User: The target is probable importin subunit beta-4 isoform X1 from Asparagus officinalis.

Target sequence: MDEGDIDHDEVLMDAVSDILPALAKAMGSDFEPILASLFDPLMRFARVPCPPQDRTMVVACLAEVAQGMGAPISGYVNKVMPLVLKELSSSEATNRRNAAFCTGEICKNGETATLKYPSH

Starting nanobody, numbered sequentially along the chain: QVQLQESGGGLVQAGGSLRLSCAGSGRTEDIILHAWFRQAPGKEREFVSSILIILGLIVYRDSVKGRFTIARDNAANAVYLQMNSLKPEDTAVYYCAATLSGSTPMYWGQGTQVTVSS

Computed backbone of the complex, before any changes:
Amino acid sequence: MDEGDIDHDEVLMDAVSDILPALAKAMGSDFEPILASLFDPLMRFARVPCPPQDRTMVVACLAEVAQGMGAPISGYVNKVMPLVLKELSSSEATNRRNAAFCTGEICKNGETATLKYPSH
Amino acid sequence: QVQLQESGGGLVQAGGSLRLSCAGSGRTEDIILHAWFRQAPGKEREFVSSILIILGLIVYRDSVKGRFTIARDNAANAVYLQMNSLKPEDTAVYYCAATLSGSTPMYWGQGTQVTVSS
């Protein structure tokens, strides 16, 4: 099933760069059911040992989703923040930059759940 | 630009079925997501179901899972919502919506009334 698995991963990662952020902006809080369905596949690409480029693309996507979707991101803070905080120590400058962006957007938009994760 | 028009609404008794249709015209080839929303009087509009085309991802609101089915007919540029086992709480104006590539806002139809009597 290598071709099938590869096709799903490539299609998801294509959506990460522009389509998912655009949908979150257009739909606002109504995007949450879509995020819920995609969350586990997205987090698979945000974890080590996945390539730094894939990890930072997911981190940037989650930042833009938090910005567009708003308050419903609070239900995801406990799962997202540990991974994003690890990326703040990445050897790649882009990954550190996107992690800082994501931390800020999650804290701003998920205020209640992020009291233990101060702004970068 | 996209124009969307719903049809298929009406009055039905609880336990009955209706099929809503959403016909699209204009830049329908650029649509990346089709969705259904509903709004009952005095309530905020709520999400019902969606198809995200690039991923083939279908999502339903929990309260309609197993009862409602969304389907897309590419050849007819149409989206359907099959609604089975209808309940009085499903009474609302149903809207179809679409998002196009390129960061446009959502496009909305005018809505179709669904009334489920007990």

Reply: However plausible they seem, the structures and binding effects here are computed, not measured.

User: The first step is p.Leu57Pro, in the binder's CDR2. What happens?

Reply: Leu57 rests against target Ser37 and Leu38. The swap is predicted to impair binding severely, and no reliable complex emerges. Proline probably sacrifices leucine's nonpolar reach and may also distort the loop.

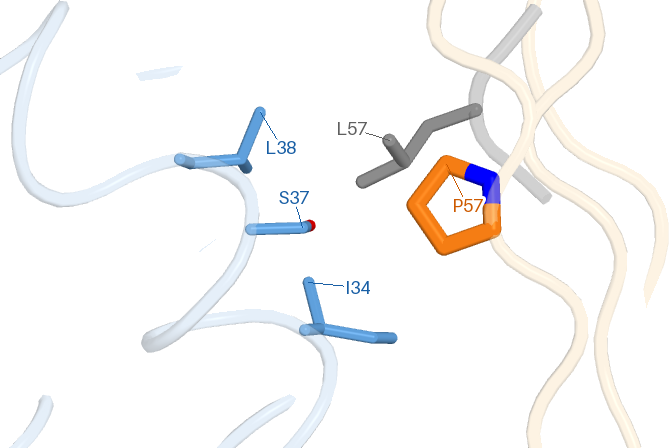
The p.Leu57Pro swap, with the old side chain gray, the new one orange, and target Ile34, Ser37 and Leu38 blue. Each close-up shows one of several predicted models, with close polar atoms joined by dashes; the text counts only contacts that most of the models share.

User: What about p.Ile54Asp with p.Leu57Thr, both in CDR2?

Reply: Ile54 touches target Val11 and Ile19, while Leu57 meets Ser37 and Leu38. The pair is predicted to impair binding relative to the start. The binder's placement becomes uncertain, plausibly because charged and polar groups suit these largely greasy partners poorly.

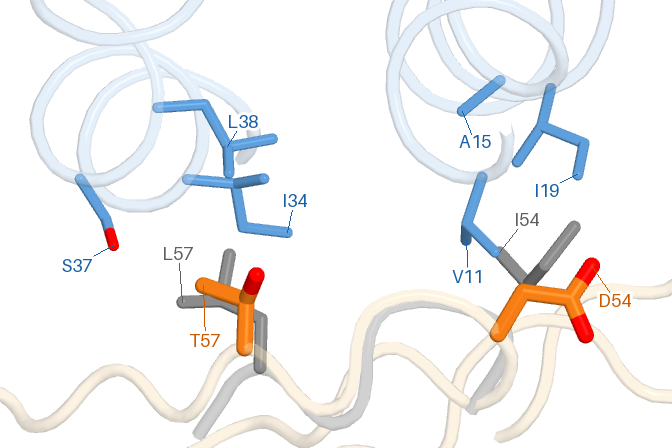
The p.Ile54Asp and p.Leu57Thr swaps, with target Val11, Ile19, Ser37 and Leu38.

User: And p.Leu33Gln in CDR1 with p.Thr99Val in CDR3?

Reply: Both original residues contact target Leu23. Together, the swaps are predicted to impair binding. There is no dependable structure to inspect, but burying glutamine's amide against leucine could be costly.

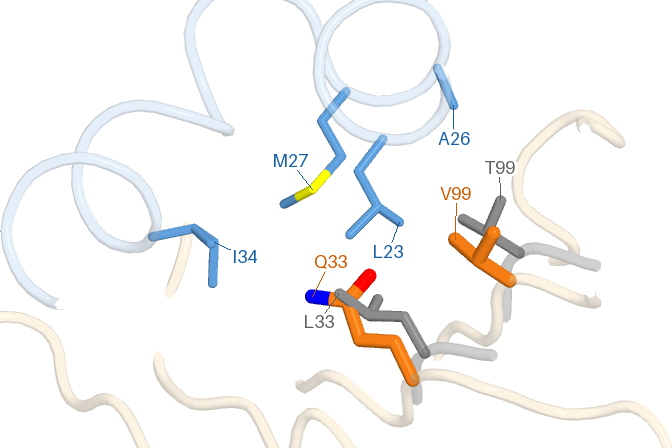
Target Leu23, Ala26, Met27 and Ile34 around p.Leu33Gln and p.Thr99Val.

User: How do p.Ser103Trp and p.Met106Val fare in CDR3?

Reply: Ser103 grazes target Ala22, and Met106 lies against target Ala26. This step is predicted to impair binding greatly, leaving the docking unresolved. Tryptophan may crowd the helix, or valine may fall short of it.

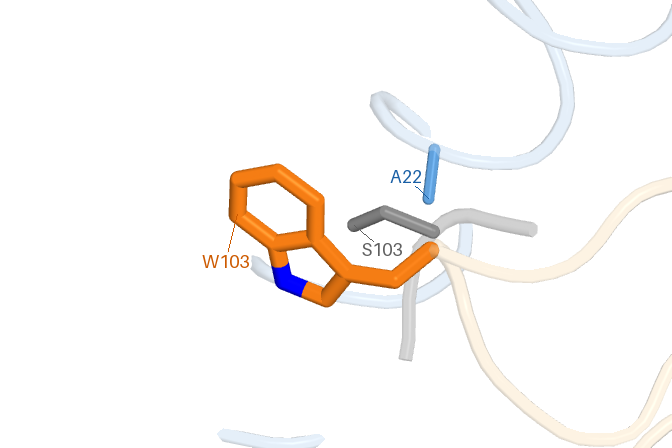
The p.Ser103Trp swap beside target Ala22.

User: What does p.Ser101Leu do?

Reply: Ser101, in CDR3, has no lasting contact with the target. Replacing it is predicted to improve binding greatly, making this the best design so far. Leu101 reaches target Ile19, and binder Thr104 gains contacts with target Lys25 and Ala26. Leucine probably covers exposed nonpolar surface and helps the loop settle along the helix.

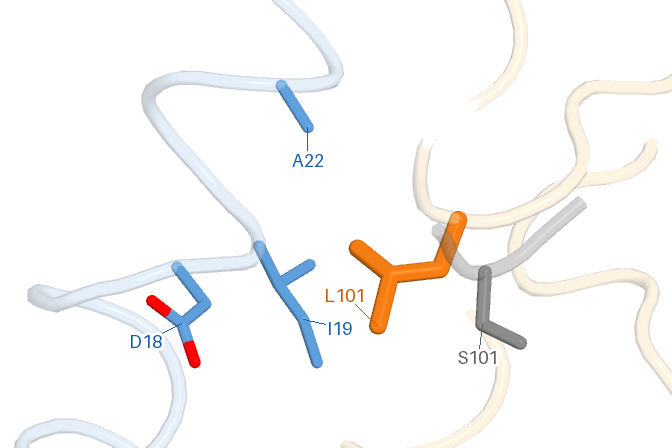
The p.Ser101Leu swap, with target Asp18, Ile19 and Ala22.

User: With Leu101 carried forward, what about p.Val59Lys?

Reply: Val59, in CDR2, sits against target Pro33 and Ile34. Lysine here is predicted to impair binding sharply. No convincing arrangement remains, suggesting that a long, charged side chain cannot replace compact valine on this nonpolar patch.

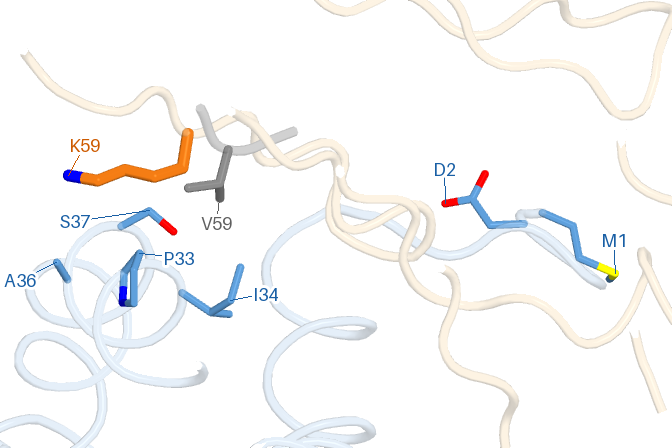
The p.Val59Lys swap near target Asp2, Pro33, Ile34 and Ser37.

User: What comes of p.Leu55Ile with p.Ile58Arg, in CDR2?

Reply: Leu55 nestles among target Val11, Leu12 and Leu38, whereas Ile58 has no steady partner. The combination is predicted to impair binding. Ile55 keeps only Val11, and Arg58 just brushes target Glu3. Isoleucine branches closer to the backbone than leucine, so shape may matter as well as greasiness, though arginine could share the blame.

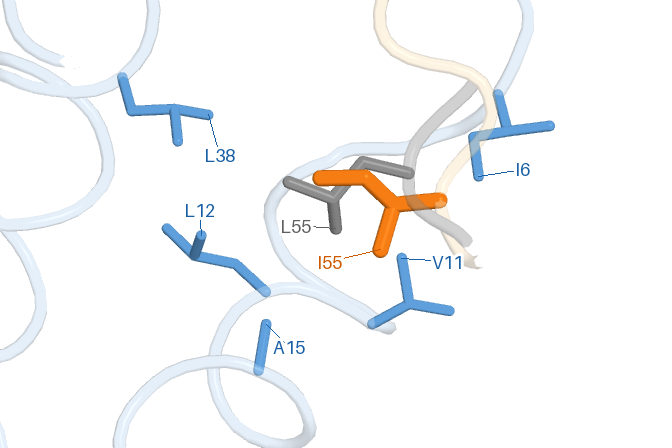
Target Val11, Leu12, Ala15 and Leu38 around p.Leu55Ile.

User: And p.Ser50Ala with p.Val59Ala?

Reply: Ser50, also in CDR2, skims target Ile34, while Val59 covers target Pro33 and Ile34. These swaps are predicted to impair binding substantially. The complex is poorly defined, but alanine may be too small to fill valine's place.

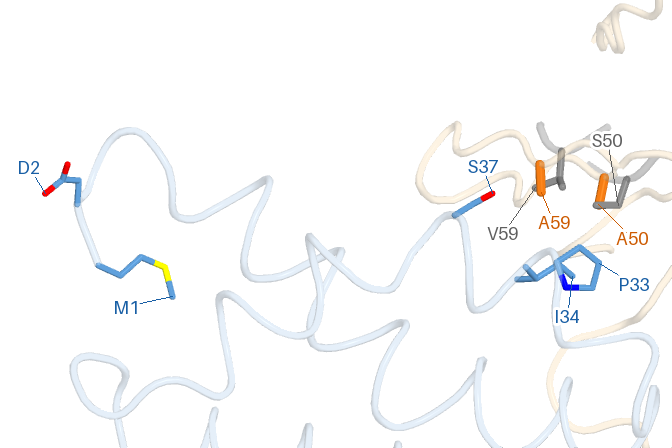
The p.Ser50Ala and p.Val59Ala swaps, with target Pro33, Ile34 and Ser37.

User: How about p.Gly56Lys with p.Val59Trp?

Reply: Gly56 makes no stable target contact, and Val59 again starts against target Pro33 and Ile34. The step is predicted to impair binding heavily, with no trustworthy placement. Tryptophan may be too bulky, and losing glycine could strain the CDR2 turn.

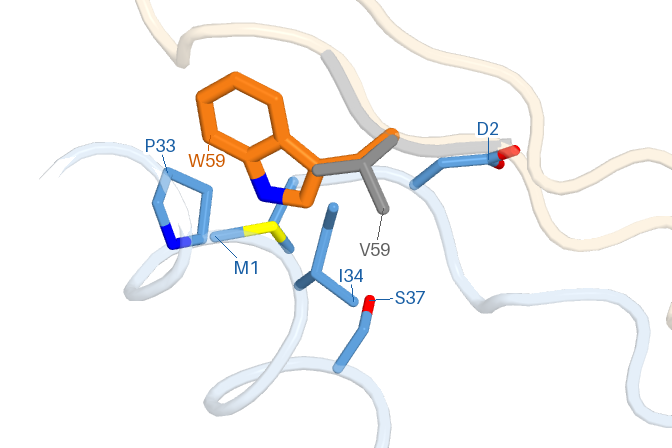
The p.Val59Trp variant laid onto the earlier design's pose, with target Pro33, Ile34 and Ser37.

User: What follows from p.Ser50Thr and p.Leu55Arg?

Reply: Ser50 lightly touches target Ile34, and Leu55 engages target Val11, Leu12 and Leu38. Changing both is predicted to impair binding severely. The new contacts are uncertain, but placing arginine's charge in that hydrophobic cluster is a likely cost.

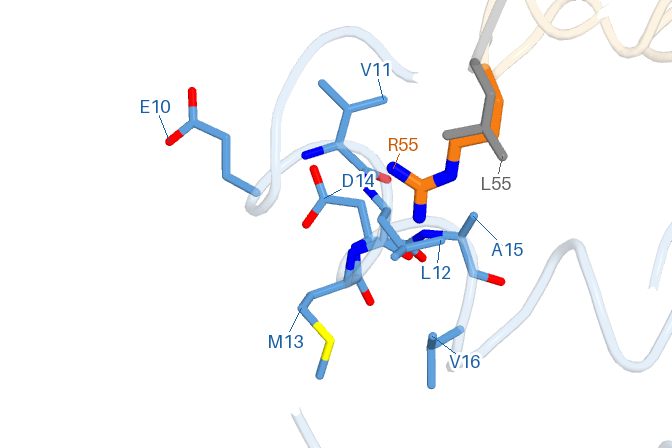
The p.Leu55Arg variant laid onto the earlier design's pose, with target Val11, Leu12, Asp14 and Ala15.

User: And p.Leu55Gln with p.Ile58Leu?

Reply: Leu55 occupies that same cluster, while Ile58 lacks a regular contact. This pair is predicted to impair binding greatly. The binder shifts, with Gln55 against target Val11 and Ala15. Binder Ile54, Leu57 and Val59 lose target Ile19, Ser37 and Pro33 respectively, although binder Leu52 picks up Ile19 and Val59 picks up Ser37. This suggests that Leu55 helps anchor the whole loop.

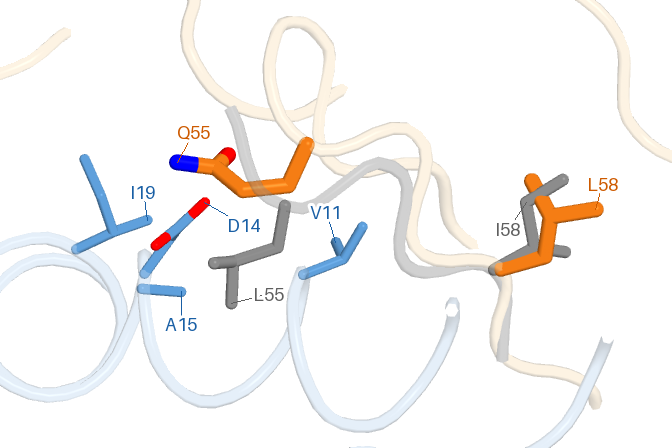
The p.Leu55Gln and p.Ile58Leu swaps, with the old binder laid onto the new pose beside target Val11, Ala15 and Ile19.

User: What about p.Ile32Trp in CDR1 with p.Thr99Met?

Reply: In the best design so far, Ile32 and Thr99 both lean on target Leu23. Their replacement is predicted to impair binding strongly. No clear docking results; the larger side chains, particularly tryptophan, may overcrowd the site.

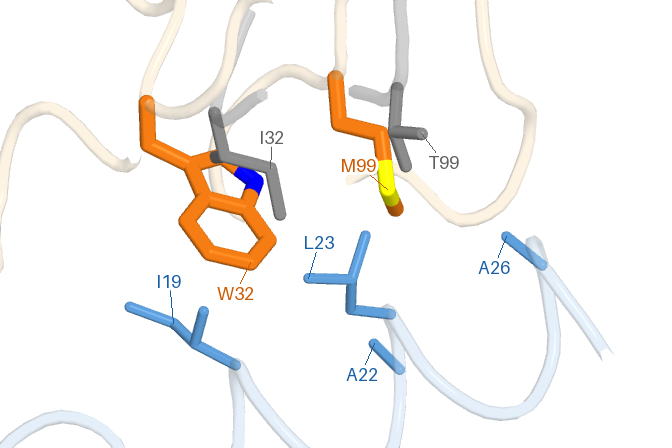
Target Ile19, Ala22, Leu23 and Ala26 around p.Ile32Trp and p.Thr99Met.

User: How do p.Leu33Phe and p.Thr99Phe fare?

Reply: Leu33 currently touches target Leu23 and Met27, and Thr99 touches Leu23. The pair is predicted to improve binding and gives the best design so far. Phe33 keeps those partners and adds target Ile34, while Phe99 spans target Ala22, Leu23 and Ala26.

Nearby, binder Ile32 moves from target Leu23 to Ile19, and binder Phe47 and Leu101 gain target Ile34 and Asp18 respectively. Binder Leu52 loses target Leu23, and binder Thr104 loses target Lys25. The flat rings probably cover the nonpolar helix faces more fully, though neither can be credited alone.

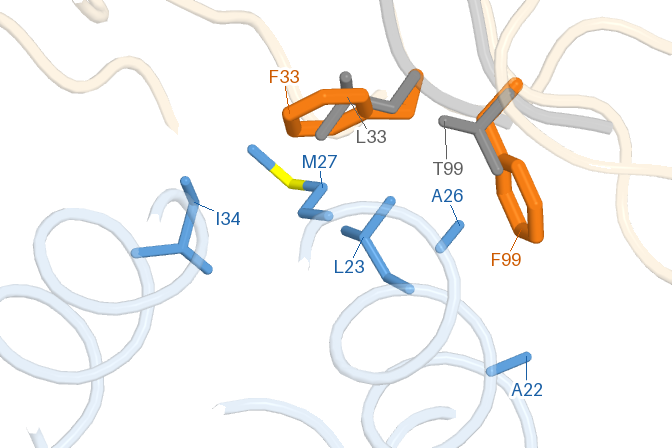
The p.Leu33Phe and p.Thr99Phe swaps, with target Ala22, Leu23, Ala26, Met27 and Ile34.

User: Keeping both phenylalanines, what about p.Ser50Gly with p.Leu55Tyr?

Reply: Ser50 grazes target Ile34, and Leu55 now contacts target Val11, Leu12, Ala15 and Leu38. This step is predicted to impair binding. Tyr55 retains only Leu12 and Leu38, Gly50 has no steady contact, and binder Phe47 trades target Ile34 for Asp30. A rigid ring may fit the cluster less snugly than leucine, while glycine could loosen its surroundings.

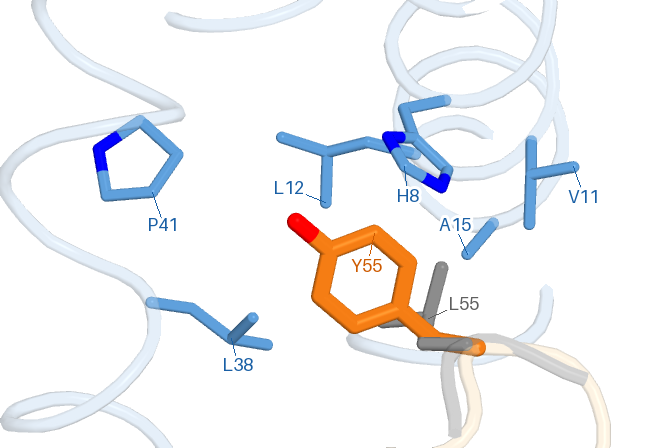
The p.Leu55Tyr swap among target Val11, Leu12, Ala15 and Leu38.

User: And p.Phe33Leu with p.Ile54Arg?

Reply: Phe33 bridges target Leu23, Met27 and Ile34, and Ile54 meets target Ile19. The swaps are predicted to impair binding. Leu33 holds only Leu23, while Arg54 still reaches Ile19. Binder Leu52 regains Leu23, but binder Phe47 loses Ile34. Either the missing ring or the charge beside a nonpolar residue could be responsible.

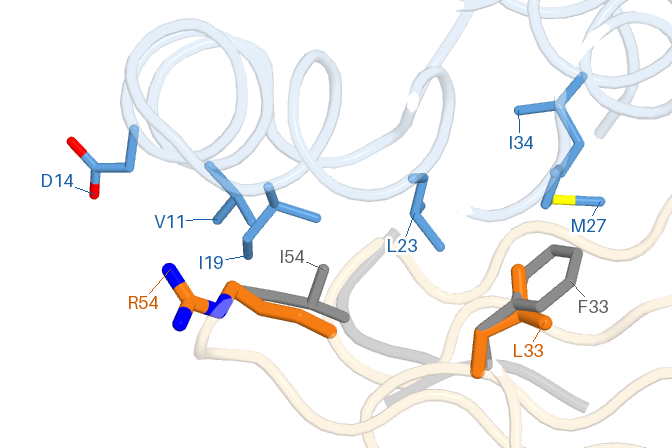
Target Ile19, Leu23, Met27 and Ile34 around p.Phe33Leu and p.Ile54Arg.

User: What happens with p.Phe33Val and p.Ser103Glu?

Reply: Phe33 starts with the same partners, and Ser103 now has no consistent one. Together these changes are predicted to impair binding. Val33 reaches only target Leu23, and Glu103 stays unengaged. Binder Leu52 gains target Leu23 and Ile34, while binder Phe47 exchanges Ile34 for target Asp30. That rearrangement apparently cannot make up for the lost ring, although glutamate might also be unwelcome near this acidic target.

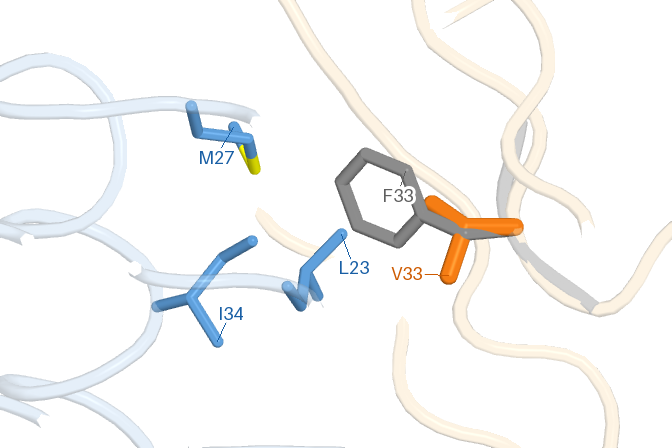
The p.Phe33Val swap, with target Leu23, Met27 and Ile34.

User: How about p.Ile32Val with p.Pro105Glu?

Reply: Ile32 lies against target Ile19, while Pro105, in CDR3, has no persistent contact. The combination is predicted to improve binding, so both swaps are kept. Val32 still meets Ile19, Glu105 only brushes target Ala26, and binder Leu101 loses Ile19. These contacts do not explain the gain.

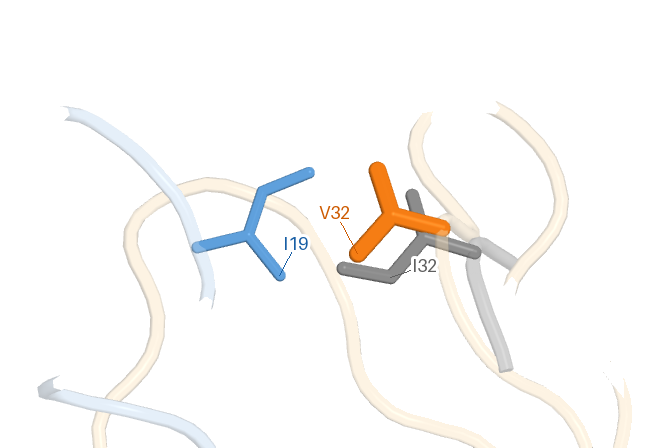
The p.Ile32Val swap beside target Ile19.

User: Which design is best overall?

Reply: The one carrying p.Ile32Val, p.Leu33Phe, p.Thr99Phe, p.Ser101Leu and p.Pro105Glu, a set predicted to improve binding greatly over the start.

Final sequence: QVQLQESGGGLVQAGGSLRLSCAGSGRTEDIVFHAWFRQAPGKEREFVSSILIILGLIVYRDSVKGRFTIARDNAANAVYLQMNSLKPEDTAVYYCAAFLLGSTEMYWGQGTQVTVSS

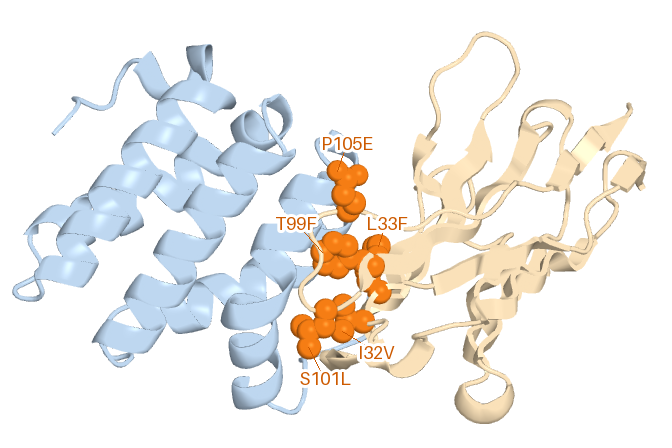
The final complex, with the target pale blue, the binder pale orange and side chains that differ from the start as orange spheres.

User: What does this target want from a binder?

Reply: The predictions favor well-fitted hydrophobic side chains along its helices. In CDR2, that means Leu55 against target Ile6, Val11, Leu12, Ala15 and Leu38, nonpolar Ile54 by target Val11, Leu57 by target Ser37 and Leu38, and compact Val59 on target Pro33 and Ile34.

In CDR1 and CDR3, they favor aromatic Phe33 and Phe99 around target Leu23, a modest aliphatic residue at position 32 by target Ile19, and leucine at 101, which ends up against target Asp18. Binder Met106 on target Ala26 and framework Phe37 and Phe47 along target Asp30, Pro33 and Ile34 complete the surface.

They disfavor proline at binder position 57 and lysine at 59. Paired swaps, where blame is less certain, also argue against charged or polar residues at 33, 54, 55 and 57, reshaping Leu55, resizing Val59, shrinking Phe33 or Met106, and placing tryptophan at 32 or 103.